The starting design was an antibody Fv, with heavy (HC) and light (LC) variable domains, modelled against a DUF971 domain-containing protein from Pseudomonas.

Target sequence: MLASTSCTPLKVLTPRLADRLRVFNQCARTLQQMGVRLLRIEPMENSLTIEPAAGFKIVGTQPVTGYQRHPSAGSTRYVVQFQGVTLEWREPISATRPEDWAHSTVH

Starting design: VH: QITLKESGPTLVKPTQTLTLTCTVSGFSSEETIVHWIRQPPGKALEWLGVIWGSGKTAYNAAFMSRLTITKDNSKNQVVLTMNNMDPVDTATYYCARLNPRLHALDYWGQGTLVTVSS VL: DIQMTQSPSSLSASVGDRVTITCKASQDIKSLLAWYQQKPGKAPKLLIYDASSLQTGVPDRFSGSGYGTDFTFTISSLQPEDIATYFCQQSFNRPWTFGQGTKLEIK

Co-folded model of the target and the binder:
Amino acid sequence: MLASTSCTPLKVLTPRLADRLRVFNQCARTLQQMGVRLLRIEPMENSLTIEPAAGFKIVGTQPVTGYQRHPSAGSTRYVVQFQGVTLEWREPISATRPEDWAHSTVH
Amino acid sequence: QITLKESGPTLVKPTQTLTLTCTVSGFSSEETIVHWIRQPPGKALEWLGVIWGSGKTAYNAAFMSRLTITKDNSKNQVVLTMNNMDPVDTATYYCARLNPRLHALDYWGQGTLVTVSS
Amino acid sequence: DIQMTQSPSSLSASVGDRVTITCKASQDIKSLLAWYQQKPGKAPKLLIYDASSLQTGVPDRFSGSGYGTDFTFTISSLQPEDIATYFCQQSFNRPWTFGQGTKLEIK
């Protein structure tokens, strides 16, 4: 017979953890319903890693907070808060061309 | 290329409702986060509110009782409506795009001066 | 609301001078600060984002630094076309707020 500790004590012992996991799971479901691929799922860190295109689409279409930008040698890591969960993605420094510095207009 | 342009009346009487339209070109309004900002003559810029691509909005509490921002994606337009205009609302009104990679307003419309007087 | 206080309110300098403008936030805004240039009758133009990152197409004589509450904007060698009003803007918390501006003139 399996021990019952995994089912009952976690739910009862830490109501704050249970609420946070409920929020986490709801955010993950929302993203999946939006067609977003979850690359890394880290419930204890309250974090989801997603594709860069999905990340920028979420920022463009949904209210987010807690924006962070962390550039490095080969990529830039982006972090936002979405529905109480940390979303992050990493955009490689690829063949993105600089804007023409002769113009300050729309490109 | 991305452009934004404000259009609407330049003279409004007190108590009337102001309606300004921001037309976005070179980028779909569905993908564009649009902020409205105003600048009273000789004074600092004031943030009014934002509309995300989804149509969700957030407003400056100082204006939220009389301010509405909406969008029409079929026309690539974002519309600012401000009720009960007063002479203190005289300002140049701008729409601007938030660049999510920069977290900054990288494209601004030219602005339109709205004068509120009898 | 986060207040942004700029110093000085106006400034007169010669071509070739190093110009420094400061901006102080009433509370910690991390690095979520931008600098804009506004010429008379024109819309603002983004110069610096995320406190210190140079917008594409902006000459490298413009720079920014700071973190938390104290921020600095510098023009390393003033040019005639730099006549404008400069202002900072925080994007840490809504409502987003702007400094009152620094009017820069060439003597």

Every structure here was computed, and every effect on binding was predicted from those structures, not measured. Numbering is sequential along each chain, and binder residues are marked HC or LC.

The heavy chain made most of the interface. HC I33 in CDR-H1 lay against target V59 and G60, while CDR-H2 followed target G60 to P63, at the end of a helix, using HC W52, G53, S54 and K56. In CDR-H3, HC P100 met target V59, HC R101 reached target F56, Y67 and E91, and HC H103 shared target Y67 with LC L32. HC I2 and Y107 touched the target's C-terminal tail. This design served as the current lead until a variant outranked it.

Trial 1 made two HC mutations, W to L at position 52 and G to N at position 53. The tryptophan had covered target T61, Q62 and P63 and hydrogen-bonded to the Q62 backbone, while the glycine had bonded backbone to backbone with target G60. Once both were in the sequence, predicted affinity was far lower. No reliable pose emerged. Leucine cannot supply the indole's hydrogen bond and asparagine may have crowded the backbone, but the effects were not separated.

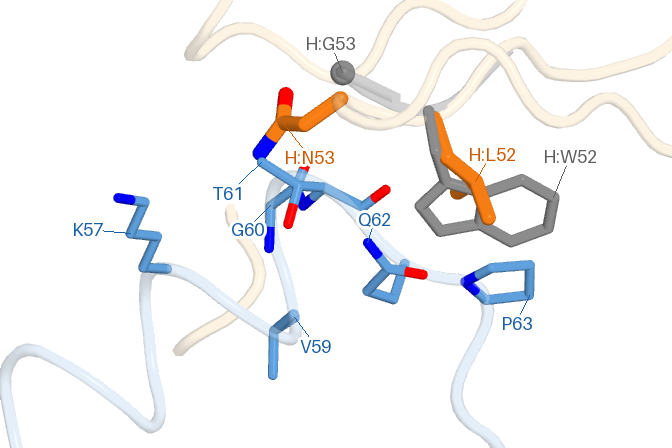
HC W to L at position 52 and G to N at position 53, laid onto the earlier pose, with old side chains gray, new ones orange and target K57 and V59 to P63 blue. Only one of the repeated predictions is pictured each time, with dashes for its possible hydrogen bonds; the description keeps to bonds found in a majority of the models.

Trial 2 changed only W to E at HC position 52, removing the ring that lay over target T61 to P63. In comparison to the current lead, this binder showed a large loss of predicted affinity. It could not be placed with confidence, probably because a short, charged side chain replaced neither the indole's broad face nor its hydrogen-bond donor.

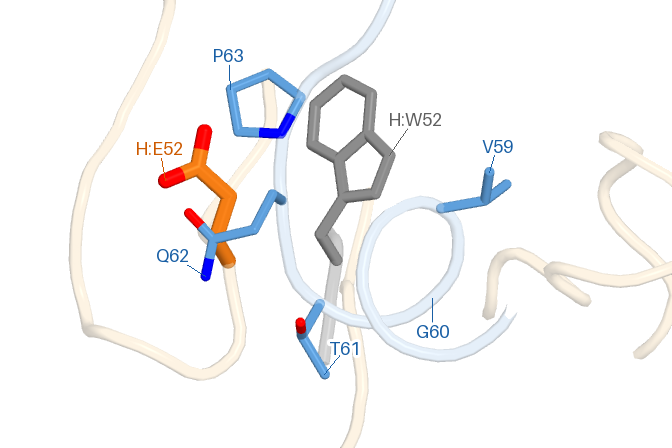
HC W to E at position 52, beside target V59 to P63.

Trial 3 combined E to L at HC position 31 with H to R at HC position 103. The glutamate had only grazed target G60, and the histidine had rested on target Y67. The predicted outcome for engagement of the target was a large loss. The pose was too uncertain to read. A flexible, charged arginine may have suited the Y67 surface poorly, though the leucine could also have contributed.

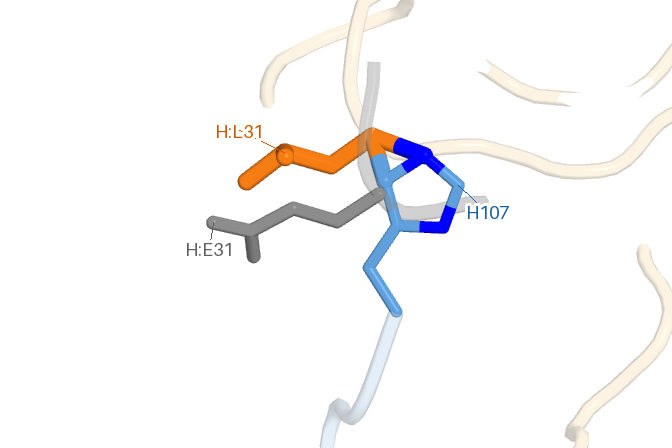
HC E to L at position 31, with target H107.

Trial 4 put H to F at HC position 103, exchanging the ring beside target Y67. When this was introduced into the current lead, predicted binding improved, and the variant became the current lead. The phenylalanine touched target V59 as well as Y67, suggesting that a larger, less polar ring better filled this hydrophobic patch. The pose shifted too: HC E31 met target T61 and LC S53 hydrogen-bonded to target R69, while HC S54 lost its packing against target T61 and HC K56 its hydrogen bond to target Q62.

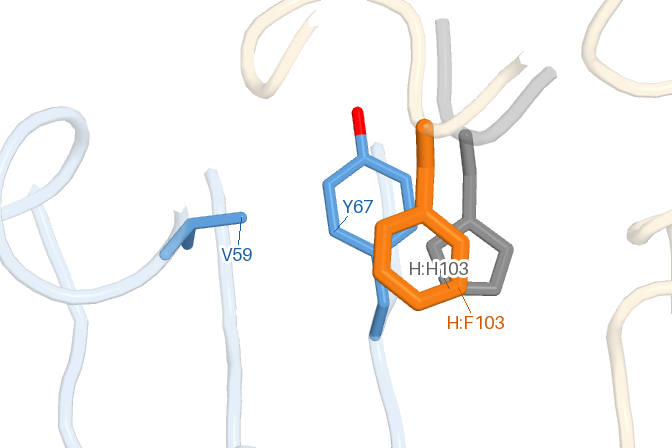
HC H to F at position 103, with target V59 and Y67.

Trial 5 paired F to R at HC position 103 with W to F at LC position 96. The phenylalanine had bridged target V59 and Y67, whereas the tryptophan had no consistent target contact. With both in the sequence, computed affinity was much lower. There was no dependable pose. Placing a charge on the hydrophobic patch was a plausible cause, but the arginine was again not tested alone.

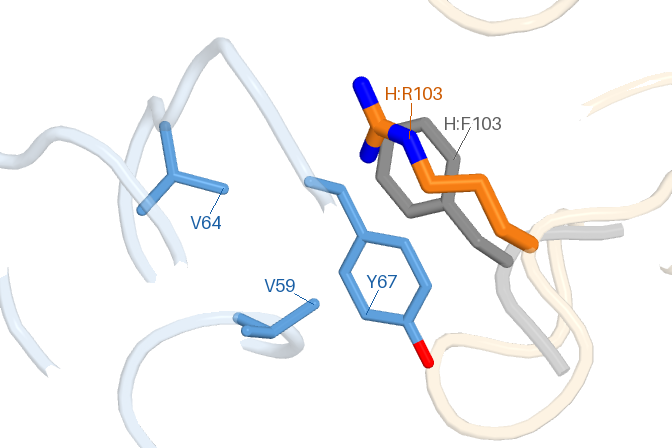
HC F to R at position 103, near target V59, V64 and Y67.

Trial 6 was R to I at HC position 101. The arginine had lain against target F56, formed a salt bridge with target E91 and hydrogen-bonded through its backbone to target Y67. Relative to the current lead, the variant showed a steep drop in predicted affinity. Its placement was unresolved. Isoleucine offers hydrophobic surface but lacks the reach and charge to pair with E91, which likely accounted for part of the drop.

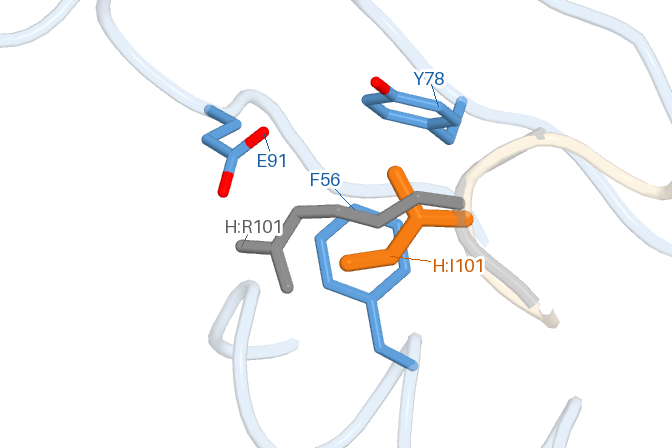
HC R to I at position 101, laid onto the earlier pose, with target F56, Y78 and E91.

Trial 7 made K to S at HC position 56 and F to I at HC position 103. The lysine had leaned on target P63, and the phenylalanine on target V59 and Y67. The computed outcome for target engagement was a heavy loss. No trustworthy contacts could be assigned. Serine may have been too short to reach P63, or branched isoleucine a poor substitute for a flat ring.

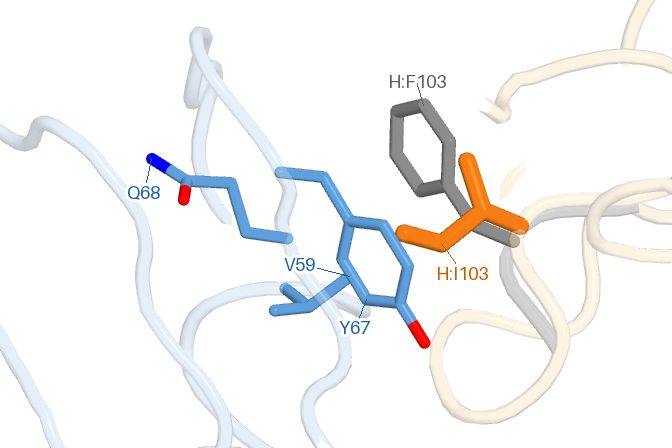
HC F to I at position 103, laid onto the earlier pose, with target V59, Y67 and Q68.

Trial 8 joined R to M at HC position 101 with L to F at LC position 32. The arginine had engaged target F56, Y67 and E91, and the leucine had flanked target Y67. When the pair was introduced, modelled binding was greatly weakened. The complex had no convincing pose. Methionine keeps much of arginine's length without its charge, so the result fitted a need for the salt bridge, although added bulk at LC position 32 was not ruled out.

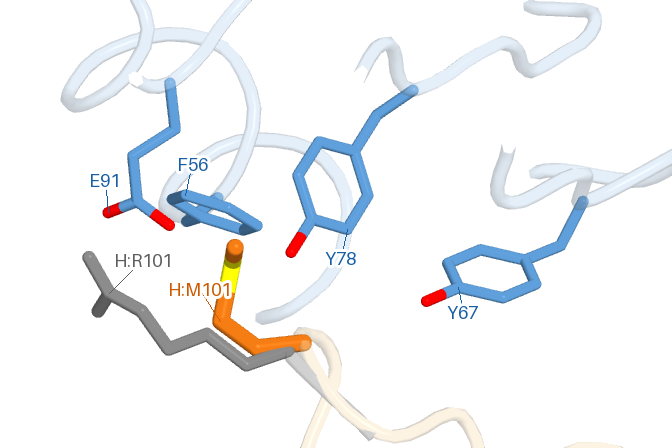
HC R to M at position 101, laid onto the earlier pose, with target F56, Y67, Y78 and E91.

Trial 9 tested G to H at HC position 53 with R to W at LC position 94. In the current lead, the glycine only brushed target G60 and T61, and the arginine had no lasting target contact. Once these were in place, expected affinity was far lower. The binding arrangement was uncertain. Histidine may have been too large for this close approach, though the tryptophan's share was unknown.

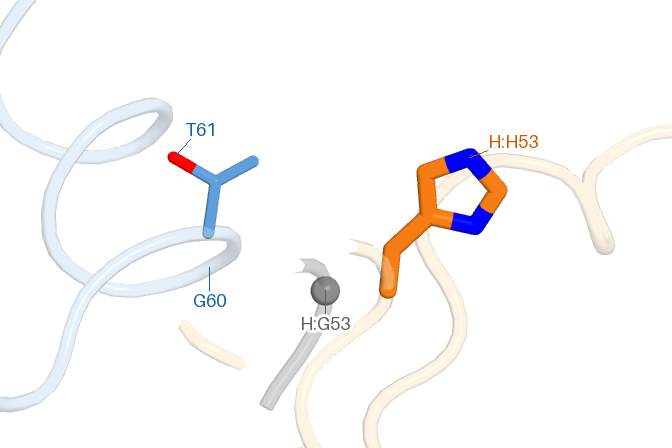
HC G to H at position 53, beside target G60 and T61.

Trial 10 made T to F at HC position 32 and Q to E at LC position 55. The threonine had just skimmed target G60, and the glutamine had no regular partner on the target. Compared with the current lead, this binder showed a gain in predicted affinity, and both mutations were carried forward. The phenylalanine still only skimmed G60, and the glutamate found no stable contact. The pose moved and HC E31 came off target T61, but the contacts did not explain the gain.

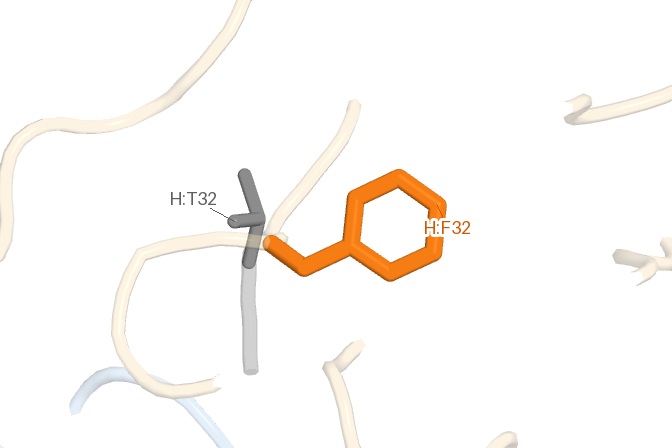
HC T to F at position 32, with the old binder laid onto the new pose and no target residue close enough to draw.

Trial 11 combined P to L at HC position 100 with T to Y at LC position 56. The proline had sat on target V59, and the threonine had hydrogen-bonded to target R97. The predicted result for engagement was a large loss. The leucine reached target F56, V59 and G60 and bonded through its backbone to Y67, while the tyrosine merely grazed target S104. In the shifted pose HC W52, S54 and R101 gained contacts, but HC S54 lost its backbone pairing with target T61, HC F103 left target V59, and LC S53 released target R69. The new contacts apparently did not repay those displaced, and proline's rigidity may have helped shape CDR-H3.

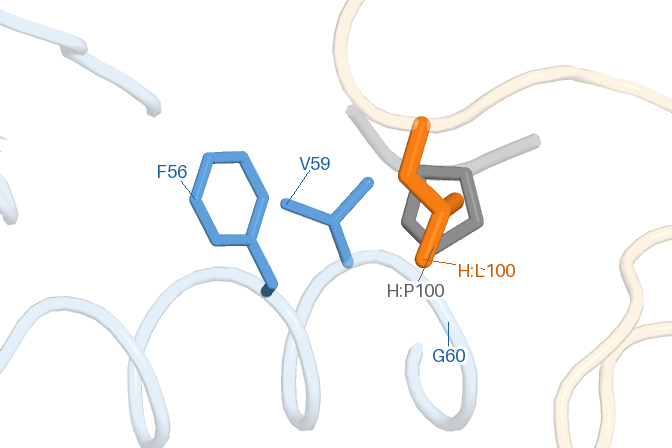
HC P to L at position 100, with target F56, V59 and G60.

Trial 12 changed F to Y at HC position 32 and I to A at HC position 33. The phenylalanine had lightly touched target G60, and the isoleucine had pressed against it. When both were introduced, predicted binding was greatly improved, and this variant became the current lead. The pose shifted, and the alanine formed a backbone-to-backbone hydrogen bond with G60, while the tyrosine remained marginal. The smaller side chain probably let the backbones approach, although neither mutation was tested separately.

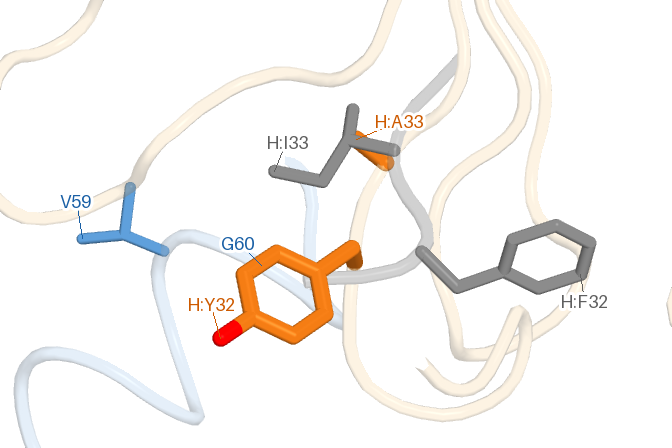
HC F to Y at position 32 and I to A at position 33, with target V59 and G60.

Trial 13 tried G to H at HC position 53 on its own. In the current lead, this glycine shared a backbone hydrogen bond with target G60. Once histidine was in the sequence, predicted affinity was far lower. Its ring rested on target T61 in place of that bond, HC P100 gained contact with target G60, and HC K56 lost a hydrogen bond to target Q62 that the lead had regained. As both paired trials at this position had suggested, the loop seemed to need glycine's small size or backbone freedom.

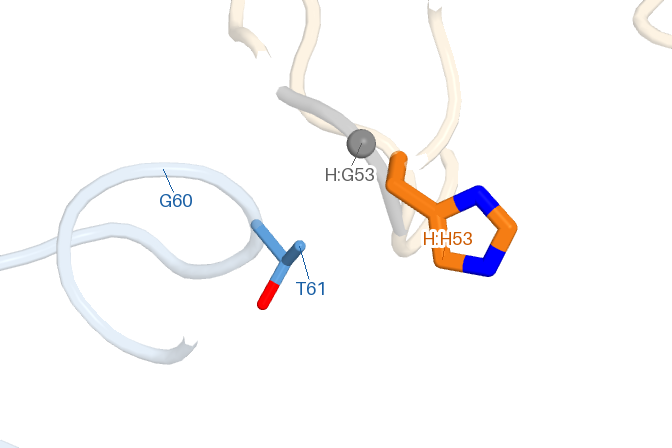
HC G to H at position 53, with target G60 and T61.

Trial 14 made two LC mutations, S to Y at position 53 and T to R at position 56. The serine had hydrogen-bonded to target R69, and the threonine by then only brushed target W101. Against the current lead, the variant showed essentially no change in predicted affinity and was not kept. The tyrosine lay on target P71, LC Y49 came against target R69, and the new arginine had no persistent contact. The added packing may have offset the lost hydrogen bond.

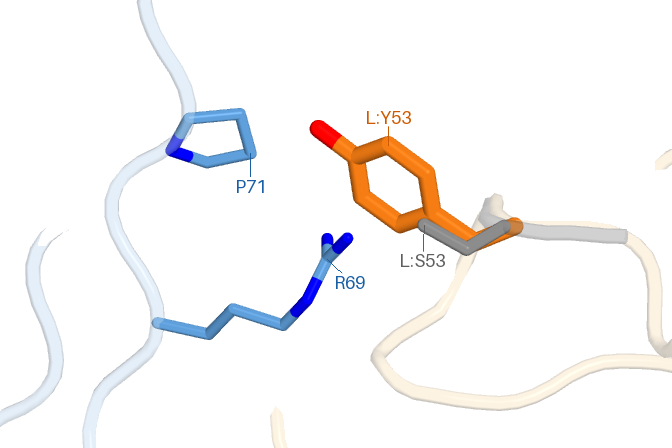
LC S to Y at position 53, with target R69 and P71.

Trial 15 was F to Y at HC position 103, where the ring had spanned target V59 and Y67. The predicted outcome for engagement was about no change, and the current lead stayed. Tyrosine touched the same residues, suggesting that the ring did the work and the hydroxyl was simply tolerated.

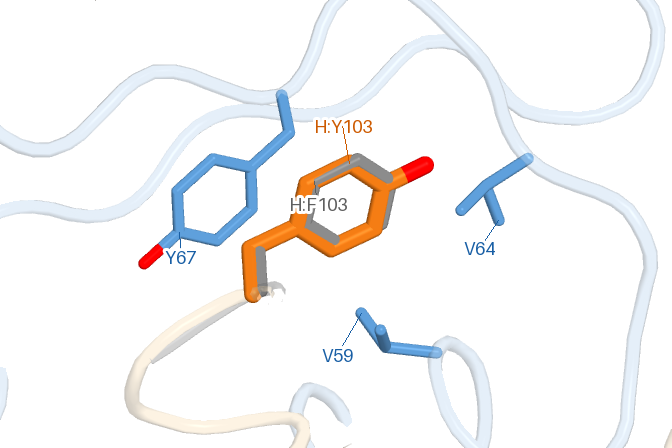
HC F to Y at position 103, with target V59, V64 and Y67.

The best design overall came from trial 12 and was predicted to bind far better than the start. It differed from the start by HC Y32, A33 and F103 and LC E55.

Final design: VH: QITLKESGPTLVKPTQTLTLTCTVSGFSSEEYAVHWIRQPPGKALEWLGVIWGSGKTAYNAAFMSRLTITKDNSKNQVVLTMNNMDPVDTATYYCARLNPRLFALDYWGQGTLVTVSS VL: DIQMTQSPSSLSASVGDRVTITCKASQDIKSLLAWYQQKPGKAPKLLIYDASSLETGVPDRFSGSGYGTDFTFTISSLQPEDIATYFCQQSFNRPWTFGQGTKLEIK

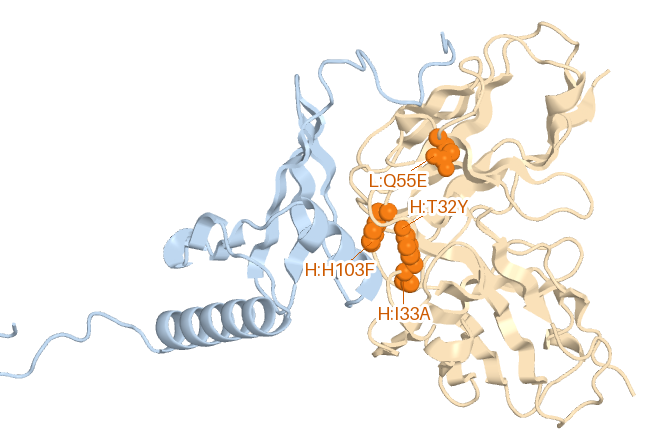
The whole final complex, with the target pale blue, the binder pale orange and side chains that differ from the start as orange spheres.

The predictions favored a binder that brought its backbone close to target G60 and T61, with glycine at HC 53, serine at HC 54 and a small alanine at HC 33, tested only alongside tyrosine at HC 32. They favored tryptophan at HC 52 over target T61 to P63, with HC K56 beside it. In CDR-H3 the preferred residues were proline at HC 100, arginine at HC 101 to span target F56 and E91, and phenylalanine or tyrosine at HC 103 against target V59 and Y67. LC L32 also covered Y67, and LC D50 and S53 held target R69 by a salt bridge and a hydrogen bond, although that edge tolerated some change. The clearest things to avoid were replacing HC W52 with a non-aromatic residue, adding bulk at HC 53 and removing the charge at HC 101. Arginine or isoleucine at HC 103 and leucine at HC 100 were also disfavored, on the weaker evidence of paired mutations.